# Computational design of a minibinder for a putative restriction endonuclease domain

The target is a putative restriction endonuclease domain-containing protein from Streptomycetaceae.

Target sequence: MTPKSEAPADMTVEEFEQIARTAPETVRLEYLNGKIEGKPVPDGNHDEIIAWLMRMCIQHRPDLWLYPERGLKVEKYRKGRARPDGVLAPVQHFEGMGEWSEPEGVLMVAEVTSHDWDTHQRDRVEKGRGYAAAGIPVYLLIDRQAGSFIVYTEPEDSGYRSATVRTFGTPIELPEPVRCTIDSAELKRLAG

Starting binder sequence: MTTRELYQIMIALADNSEEFDRFWEEDTGEPIDPDDESPVVETDDELNAFISRFLAYRRRRRR

A model of the two together, with the target as the first chain:
Amino acid sequence: MTPKSEAPADMTVEEFEQIARTAPETVRLEYLNGKIEGKPVPDGNHDEIIAWLMRMCIQHRPDLWLYPERGLKVEKYRKGRARPDGVLAPVQHFEGMGEWSEPEGVLMVAEVTSHDWDTHQRDRVEKGRGYAAAGIPVYLLIDRQAGSFIVYTEPEDSGYRSATVRTFGTPIELPEPVRCTIDSAELKRLAG
Amino acid sequence: MTTRELYQIMIALADNSEEFDRFWEEDTGEPIDPDDESPVVETDDELNAFISRFLAYRRRRRR
């Protein structure tokens, strides 16, 4: 019998899922790099940005849907569990699936930073590595404080090979498989 | 995170509420008030450390 002293009393992914299922609305949890991470509670401008992005995605790609807060299995080796602010996939893609889905078939994930919460900038870069390792083709990061967005593409196990940074007001160019260009003029007002 | 919020997530890991109540009192020196809205855990590091202590407590008691 091998004692557990070499593996400290770390939570398993099964234990994380038990905690997440009972979490109150004010506690939004992810399991990344073997650790629990809390997501900031979104403010109204965050919600308006997500709603705006959902509208833009439907207008350009009515065959796709941006699913808010859809749980995904990431970090295959570490059994990560992420809840991106938006998950773009075909309409009805998640029908019949449980709380945490495999990433196959997801075209893009989107994250929106909190306005007053920039202490986790490094963590957002780390989340991108997990999305890339999961094979998600596009990662859109909307940085409210910087007034800019980043389109990450070309996923590899170690991260995305490409990152295009633009200021709000410039077109958001989303390549295959998303294949659309979104006017971002409204982001200037929504960010704040 | 408030005490109430922490209690709600942690009770999912306990065998029963009495197990977690005992751990809380041992760990903090005070009985838990499950309705306390005061902040108790404010960073991810604090949360992960708290969970680790509870899991270690459970392993200690199961031996």

Every structure and every outcome described here was computed by a model; none was measured in the laboratory.

Round 1. The changes were M1I and L13A. In the starting design, binder M1 lies in the N-terminal loop and rests against target V27, a strand residue. Binder L13, in helix 1, packs against target E15 and I19, both on a target helix. The double variant ranked far worse than the starting design, which remained the parent sequence. The model gave no trustworthy placement for the variant, so its new contacts cannot be read. One plausible contributor is that alanine is much smaller than leucine and would fill less of the space beside I19, but the two changes were not separated.

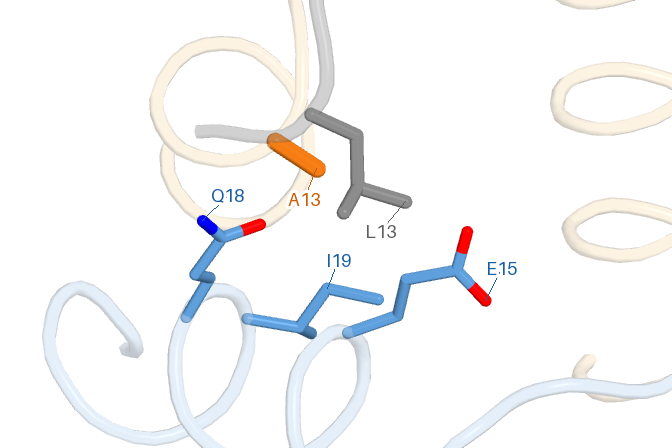
L13A, with the old side chain in gray, the new one in orange, and target residues E15, Q18 and I19 in blue. Here and below, any dashes link polar atoms that lie close in one sampled model; the text counts only contacts that most of the models share.

Round 2. M1Q was combined with R59D. Binder M1 again started against target V27, while binder R59, in helix 3, packed against A9 in a target loop. This pair was computed to be strongly unfavorable, and the parent sequence did not change. Here too the variant's position was too uncertain to interpret. Glutamine is more polar than methionine and so probably suits V27 less well, though R59D, which swaps a long positive side chain for a short negative one, may matter as much.

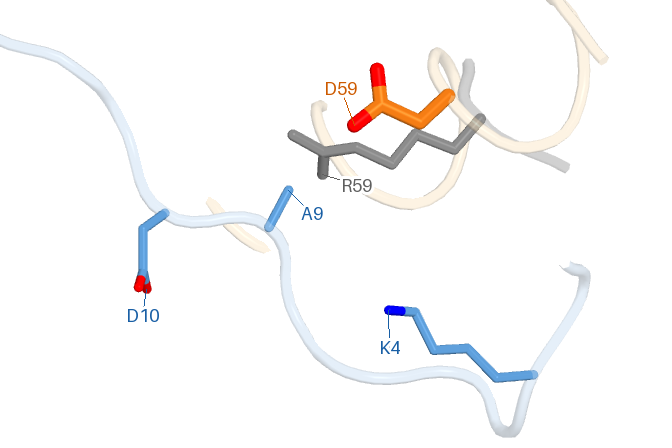
R59D, shown with target residues K4, A9 and D10.

Round 3. Q8K and I11E were both placed in helix 1. Binder Q8 packed on target P24, and its backbone hydrogen-bonded to target T22. Binder I11 had no lasting contact with the target. Predicted affinity was lower, by a plain rather than a large margin, and the parent sequence was kept. K8 still packed on P24, but the backbone hydrogen bond to T22 was gone, as was the distant contact between binder R59 and target A9. E11 touched nothing on the target. The lost hydrogen bond is a likely part of the cost, although the role of I11E remains open.

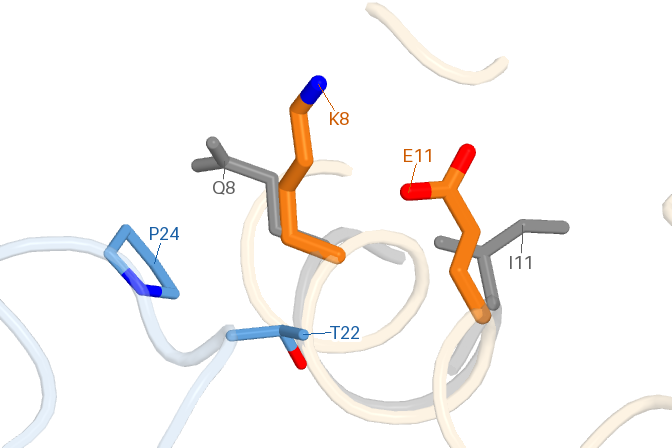
Q8K and I11E, shown with target residues T22 and P24.

Round 4. L13I came with N48H. Binder L13 packed on target E15 and I19. Binder N48, in helix 3, packed on target K35 and I36, and its side chain hydrogen-bonded to the backbone of I36, on a target strand. The variant ranked far worse, leaving the starting design as parent. No reliable pose emerged, so the fate of these contacts is unknown. Histidine is bulkier than asparagine and may not fit the same site, while isoleucine, similar in size to leucine but different in shape, cannot be ruled out as a cause.

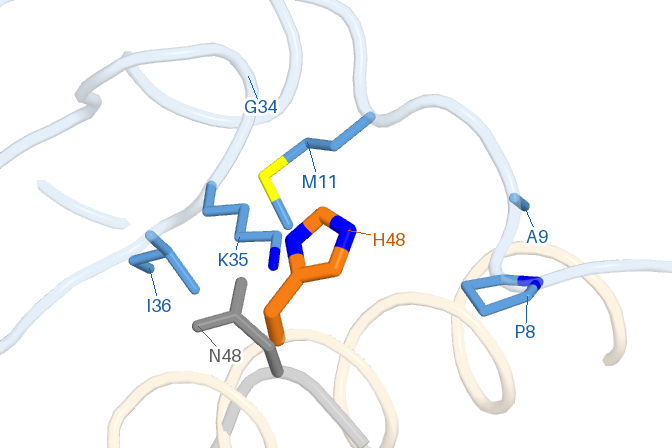
N48H, shown with target residues P8, A9, M11, G34, K35 and I36.

Round 5. I9A and A12G both trimmed side chains on helix 1. Binder I9 packed on target I19 and A23, and binder A12 packed on target Q18 and T22. The pair was computed to be favorable, ranking better than the starting design, so A9 and G12 were carried forward in a new parent sequence. A9 kept its contact with A23 and gave up I19, while the backbones of both A9 and G12 now hydrogen-bonded to target T22. Elsewhere, binder I51 gained packing on I19. A reasonable inference is that smaller side chains let the helix backbone come nearer to the target, but the pair was tested only together.

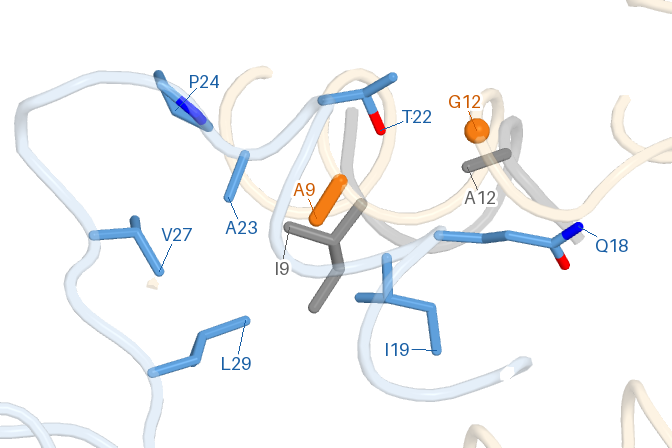
I9A and A12G, shown with target residues Q18, I19, T22, A23, P24, V27 and L29.

Round 6. M10N and D44N were made in the new parent. Binder M10, in helix 1, packed on target I19. Binder D44, in helix 3, packed on target E37, a residue of like charge, and its side chain hydrogen-bonded to the backbone of target G38. Predicted affinity fell sharply, and the parent sequence from round 5 stood. N44 kept both the packing and the hydrogen bond, even with the like charge removed. N10 made only slight contact with I19 and T22, so the loss of greasy packing there is the more visible change, though it does not prove which substitution did the harm.

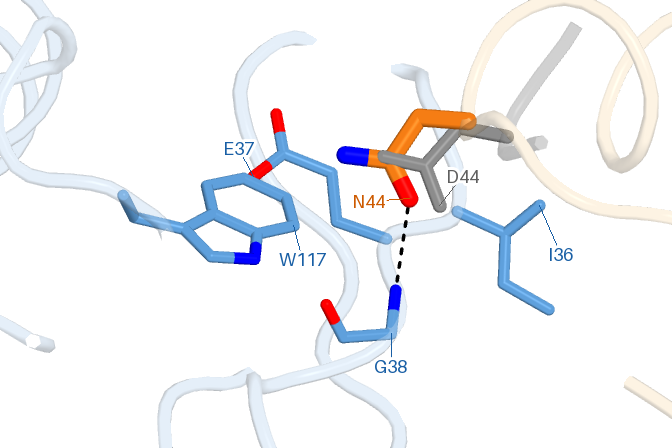
D44N, shown with target residues I36, E37, G38 and W117.

Round 7. I11L was paired with L55R. Binder I11 only grazed target T22. Binder L55, in helix 3, packed on target D10, M11 and E15. This variant ranked better than its parent, and L11 and R55 were carried forward. R55 still packed on M11 and E15, and it added a salt bridge to E15 and side-chain hydrogen bonds to the backbones of A9 and D10. L11 touched T22 as lightly as isoleucine had. The contacts therefore point to R55, whose positive charge complements the negative E15, as the likelier source of the gain, although I11L was never tested alone.

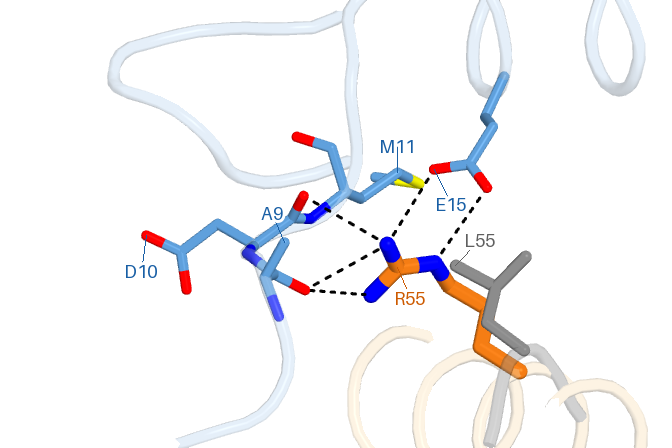
L55R, shown with target residues A9, D10, M11 and E15.

Round 8. G12Q and D44H were tried on the updated parent. The backbone of binder G12 hydrogen-bonded to target T22; binder D44 packed on target E37 and hydrogen-bonded through its side chain to the backbone of G38. The result was computed to be very unfavorable, and both original residues were retained. The variant could not be placed with confidence. Glutamine adds bulk where glycine had none, which could hold the helix away from T22, but the effect of D44H is mixed in with it.

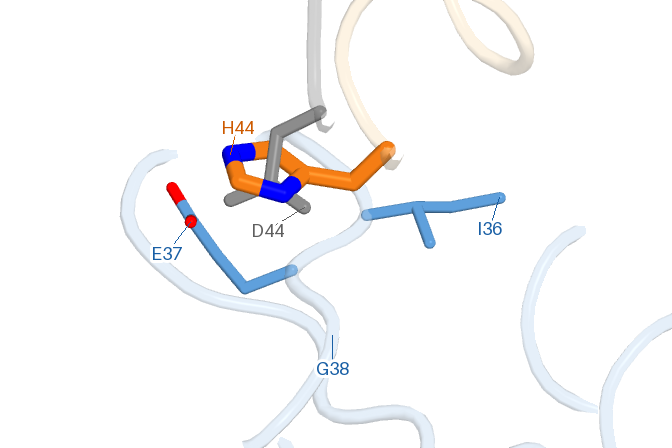
D44H, shown with target residues I36, E37 and G38.

Round 9. The changes were M1W and R55M. Binder M1 packed on target V27. Binder R55 held target E15 through a salt bridge, packed on E15 and M11, and hydrogen-bonded to the backbones of A9 and D10. The double variant ranked far worse, and the parent sequence was unchanged. W1 actually gained packing, touching both V27 and L29, but M55 had only a faint contact with E15, and binder I51 lost its packing on I19. Uncharged methionine cannot replace arginine's salt bridge, which probably accounts for some of the drop.

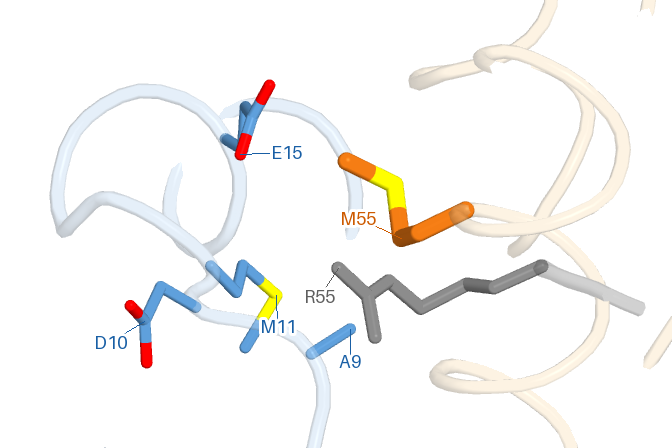
R55M, shown with target residues A9, D10, M11 and E15.

Round 10. Neighboring helix 1 positions were altered by A9K and M10A. Binder A9 packed on target A23 and hydrogen-bonded to T22 through its backbone; binder M10 made only a light contact with target I19. Predicted affinity was much lower, so neither change was kept. With no dependable pose, the new contacts are unknown. Lysine is long and charged where a small alanine had sat beside A23, a poor match in both size and polarity, but M10A may also have contributed.

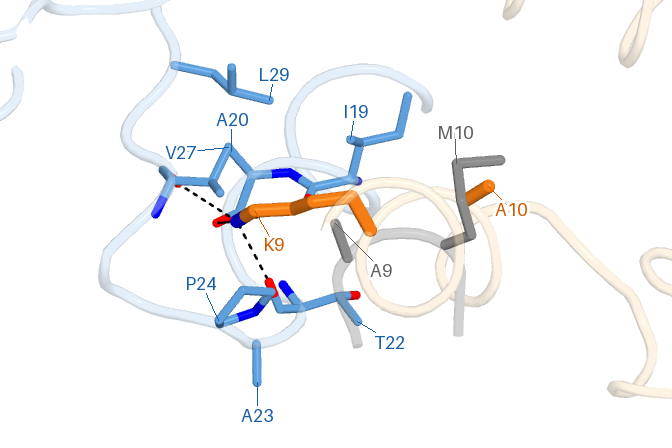
A9K and M10A, shown with target residues I19, A20, T22, A23, P24, V27 and L29.

Round 11. L13Q and N48Q were introduced together. Binder L13 packed on target E15 and I19, while binder N48 packed on K35 and I36 and hydrogen-bonded through its side chain to the backbone of I36. The pair ranked far worse, and the parent from round 7 remained in place. The model did not settle on a convincing arrangement. Glutamine at position 13 puts a polar group where leucine had met I19. At position 48 it keeps the amide but is longer, and the data do not say which change cost more.

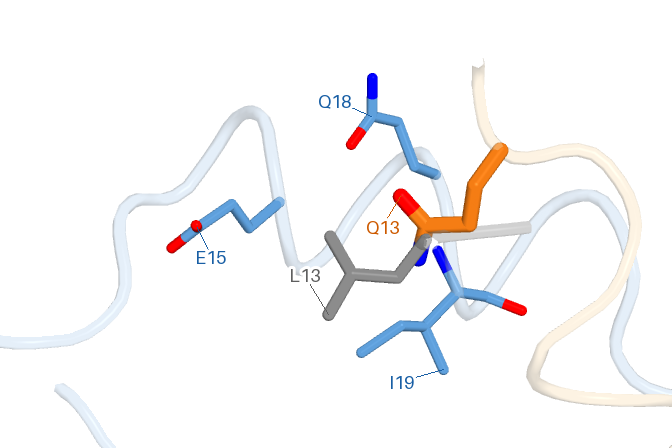
L13Q, with the variant laid onto the earlier design's pose and target residues E15, Q18 and I19 shown.

Round 12. I51M and R55F both fell in helix 3. Binder I51 packed on target I19 and I36; binder R55 made its salt bridge to E15, its packing on M11 and E15, and its hydrogen bonds to the backbones of A9 and D10. This combination was computed to be strongly unfavorable, and the parent sequence was retained. M51 kept I36 but lost I19. F55 packed on D10, M11 and E15 without arginine's polar contacts. Binder M10 now packed on I19, L13 on Q18, and binder R58 formed a salt bridge with E15, yet these gains did not offset the change. The loss of R55's charge and hydrogen bonds is a likely factor.

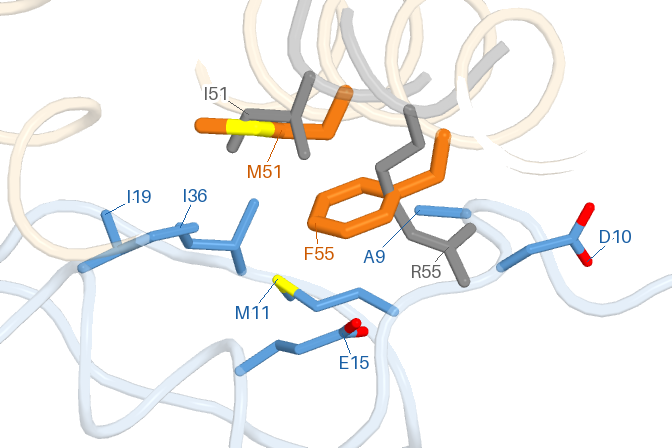
R55F and I51M, shown with target residues A9, D10, M11, E15, I19 and I36.

Round 13. R4A and G12A were made in helix 1. Binder R4 brushed target P24 and T26, and the backbone of binder G12 hydrogen-bonded to target T22. Far lower predicted affinity followed, and G12 stayed. A4 no longer met the target. A12 packed on Q18 and T22 but lost its backbone hydrogen bond. The side chain of binder Q8 gained a hydrogen bond to the backbone of T22, while binder I51 exchanged I19 for M11. Even a methyl group at position 12 may keep the backbone from T22, though R4A was changed at the same time.

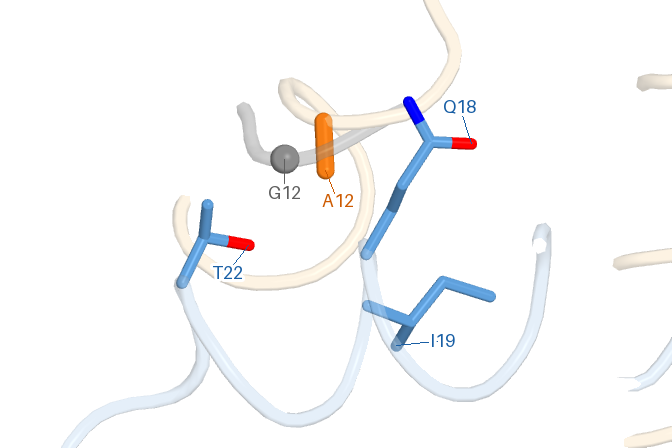
G12A, shown with target residues Q18, I19 and T22.

Round 14. A9I restored the starting residue at position 9, alongside L13R. Binder A9 packed on target A23, with its backbone hydrogen-bonded to T22, and binder L13 packed on E15 and I19. The variant ranked far worse, so the parent sequence did not move. Its pose was not reliable enough to show what replaced those contacts. Both new side chains are larger than the ones they replaced, and arginine also brings charge up against I19; either could have disturbed the helix.

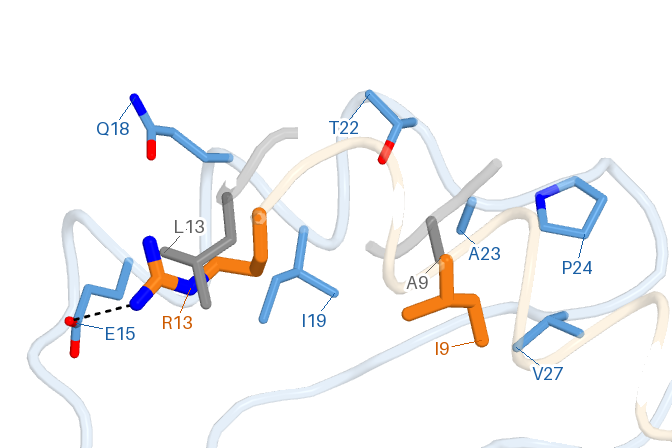
A9I and L13R, shown with target residues E15, Q18, I19, T22, A23, P24 and V27.

Round 15. A9L was joined by R55L, which returned position 55 to its starting residue. Binder A9 packed on target A23 and hydrogen-bonded to T22 through its backbone; binder R55 held E15 and the A9–D10 loop of the target, as before. The pair was computed to be unfavorable, though not by a large margin, and was not adopted. L9 packed on I19, A23 and L29 and kept its backbone hydrogen bond, and the side chain of Q8 gained one to the backbone of T22. L55 packed only on D10 and M11. With helix 1 contacts largely improved, the missing salt bridge to E15 is the most likely cost.

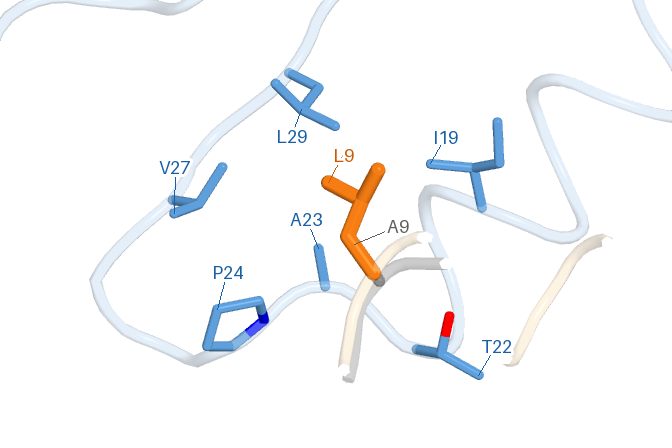
A9L, shown with target residues I19, T22, A23, P24, V27 and L29.

Round 16. The changes were E5R and N48D. Binder E5, in helix 1, packed on target P24 and V27 and hydrogen-bonded to T26. Binder N48 packed on K35 and I36, with its side chain hydrogen-bonded to the backbone of I36. Together they ranked far worse, and the parent sequence was kept. The variant had no well-defined placement. E5R reverses the charge and lengthens the side chain, so the contact with T26 may not survive, but N48D also altered a residue that hydrogen-bonds to the target.

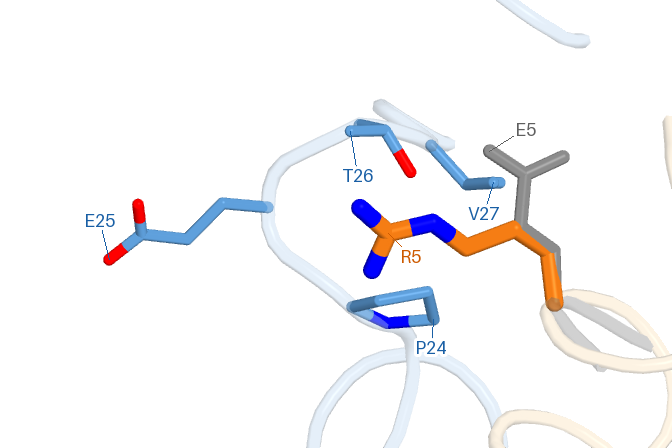
E5R, with the variant laid onto the earlier design's pose and target residues P24, E25, T26 and V27 shown.

Round 17. G12L was combined with D44L. The backbone of binder G12 hydrogen-bonded to target T22, and binder D44 packed on E37 and hydrogen-bonded through its side chain to the backbone of G38. Predicted affinity was again far lower, and the parent from round 7 was retained. No pose could be trusted. Leucine's side chain cannot form hydrogen bonds, so D44's link to G38 would be lost, while leucine at position 12 adds bulk beside T22; the two effects cannot be told apart.

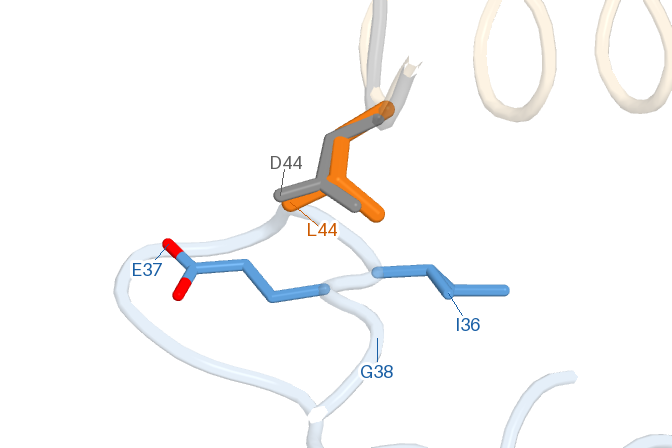
D44L, with the variant laid onto the earlier design's pose and target residues I36, E37 and G38 shown.

The best design overall was the one from round 7, which carries I9A, I11L, A12G and L55R and ranked far better than the starting design in the predictions.

Final binder sequence: MTTRELYQAMLGLADNSEEFDRFWEEDTGEPIDPDDESPVVETDDELNAFISRFRAYRRRRRR

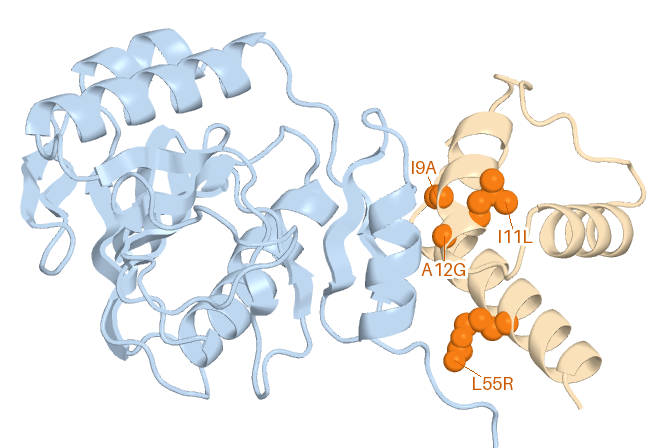
The whole final complex, with the target in pale blue, the binder in pale orange, and the side chains that differ from the start as orange spheres.

What this target wants from a binder, as far as the predictions go, is a close-fitting helix 1 and a more polar helix 3. On helix 1, they favor small residues at positions 9 and 12, where the binder backbone hydrogen-bonds to target T22. Larger residues at either position always ranked worse, although always alongside a second change. Leucine is favored at position 13, against target E15 and I19: alanine, isoleucine, glutamine and arginine all accompanied large losses. Glutamine at position 8 and glutamate at position 5 are also worth keeping, on thinner evidence.

On helix 3, position 55 is best served by a long, positive side chain that can reach target E15 and the nearby loop backbone. Methionine, phenylalanine and leucine there all gave up the salt bridge and ranked worse. Asparagine at 48 and aspartate at 44 both hydrogen-bond to the target's backbone, and no replacement helped. Aspartate's closeness to E37 looks like a flaw, yet the one variant that removed the charge and kept the contacts still ranked far worse, with M10N alongside it. Isoleucine at 51 and methionine at 1 supply greasy packing, and the substitutes tried there did not improve the ranking.

The predictions advise against bulk at positions 9 and 12, polar or charged groups at 13, and uncharged residues at 55. They also caution against judging a variant by added packing alone, since M1W and A9L both gained contacts within pairs that ranked worse. Because changes were made two at a time, most of these lessons concern positions to protect rather than proven effects of single residues.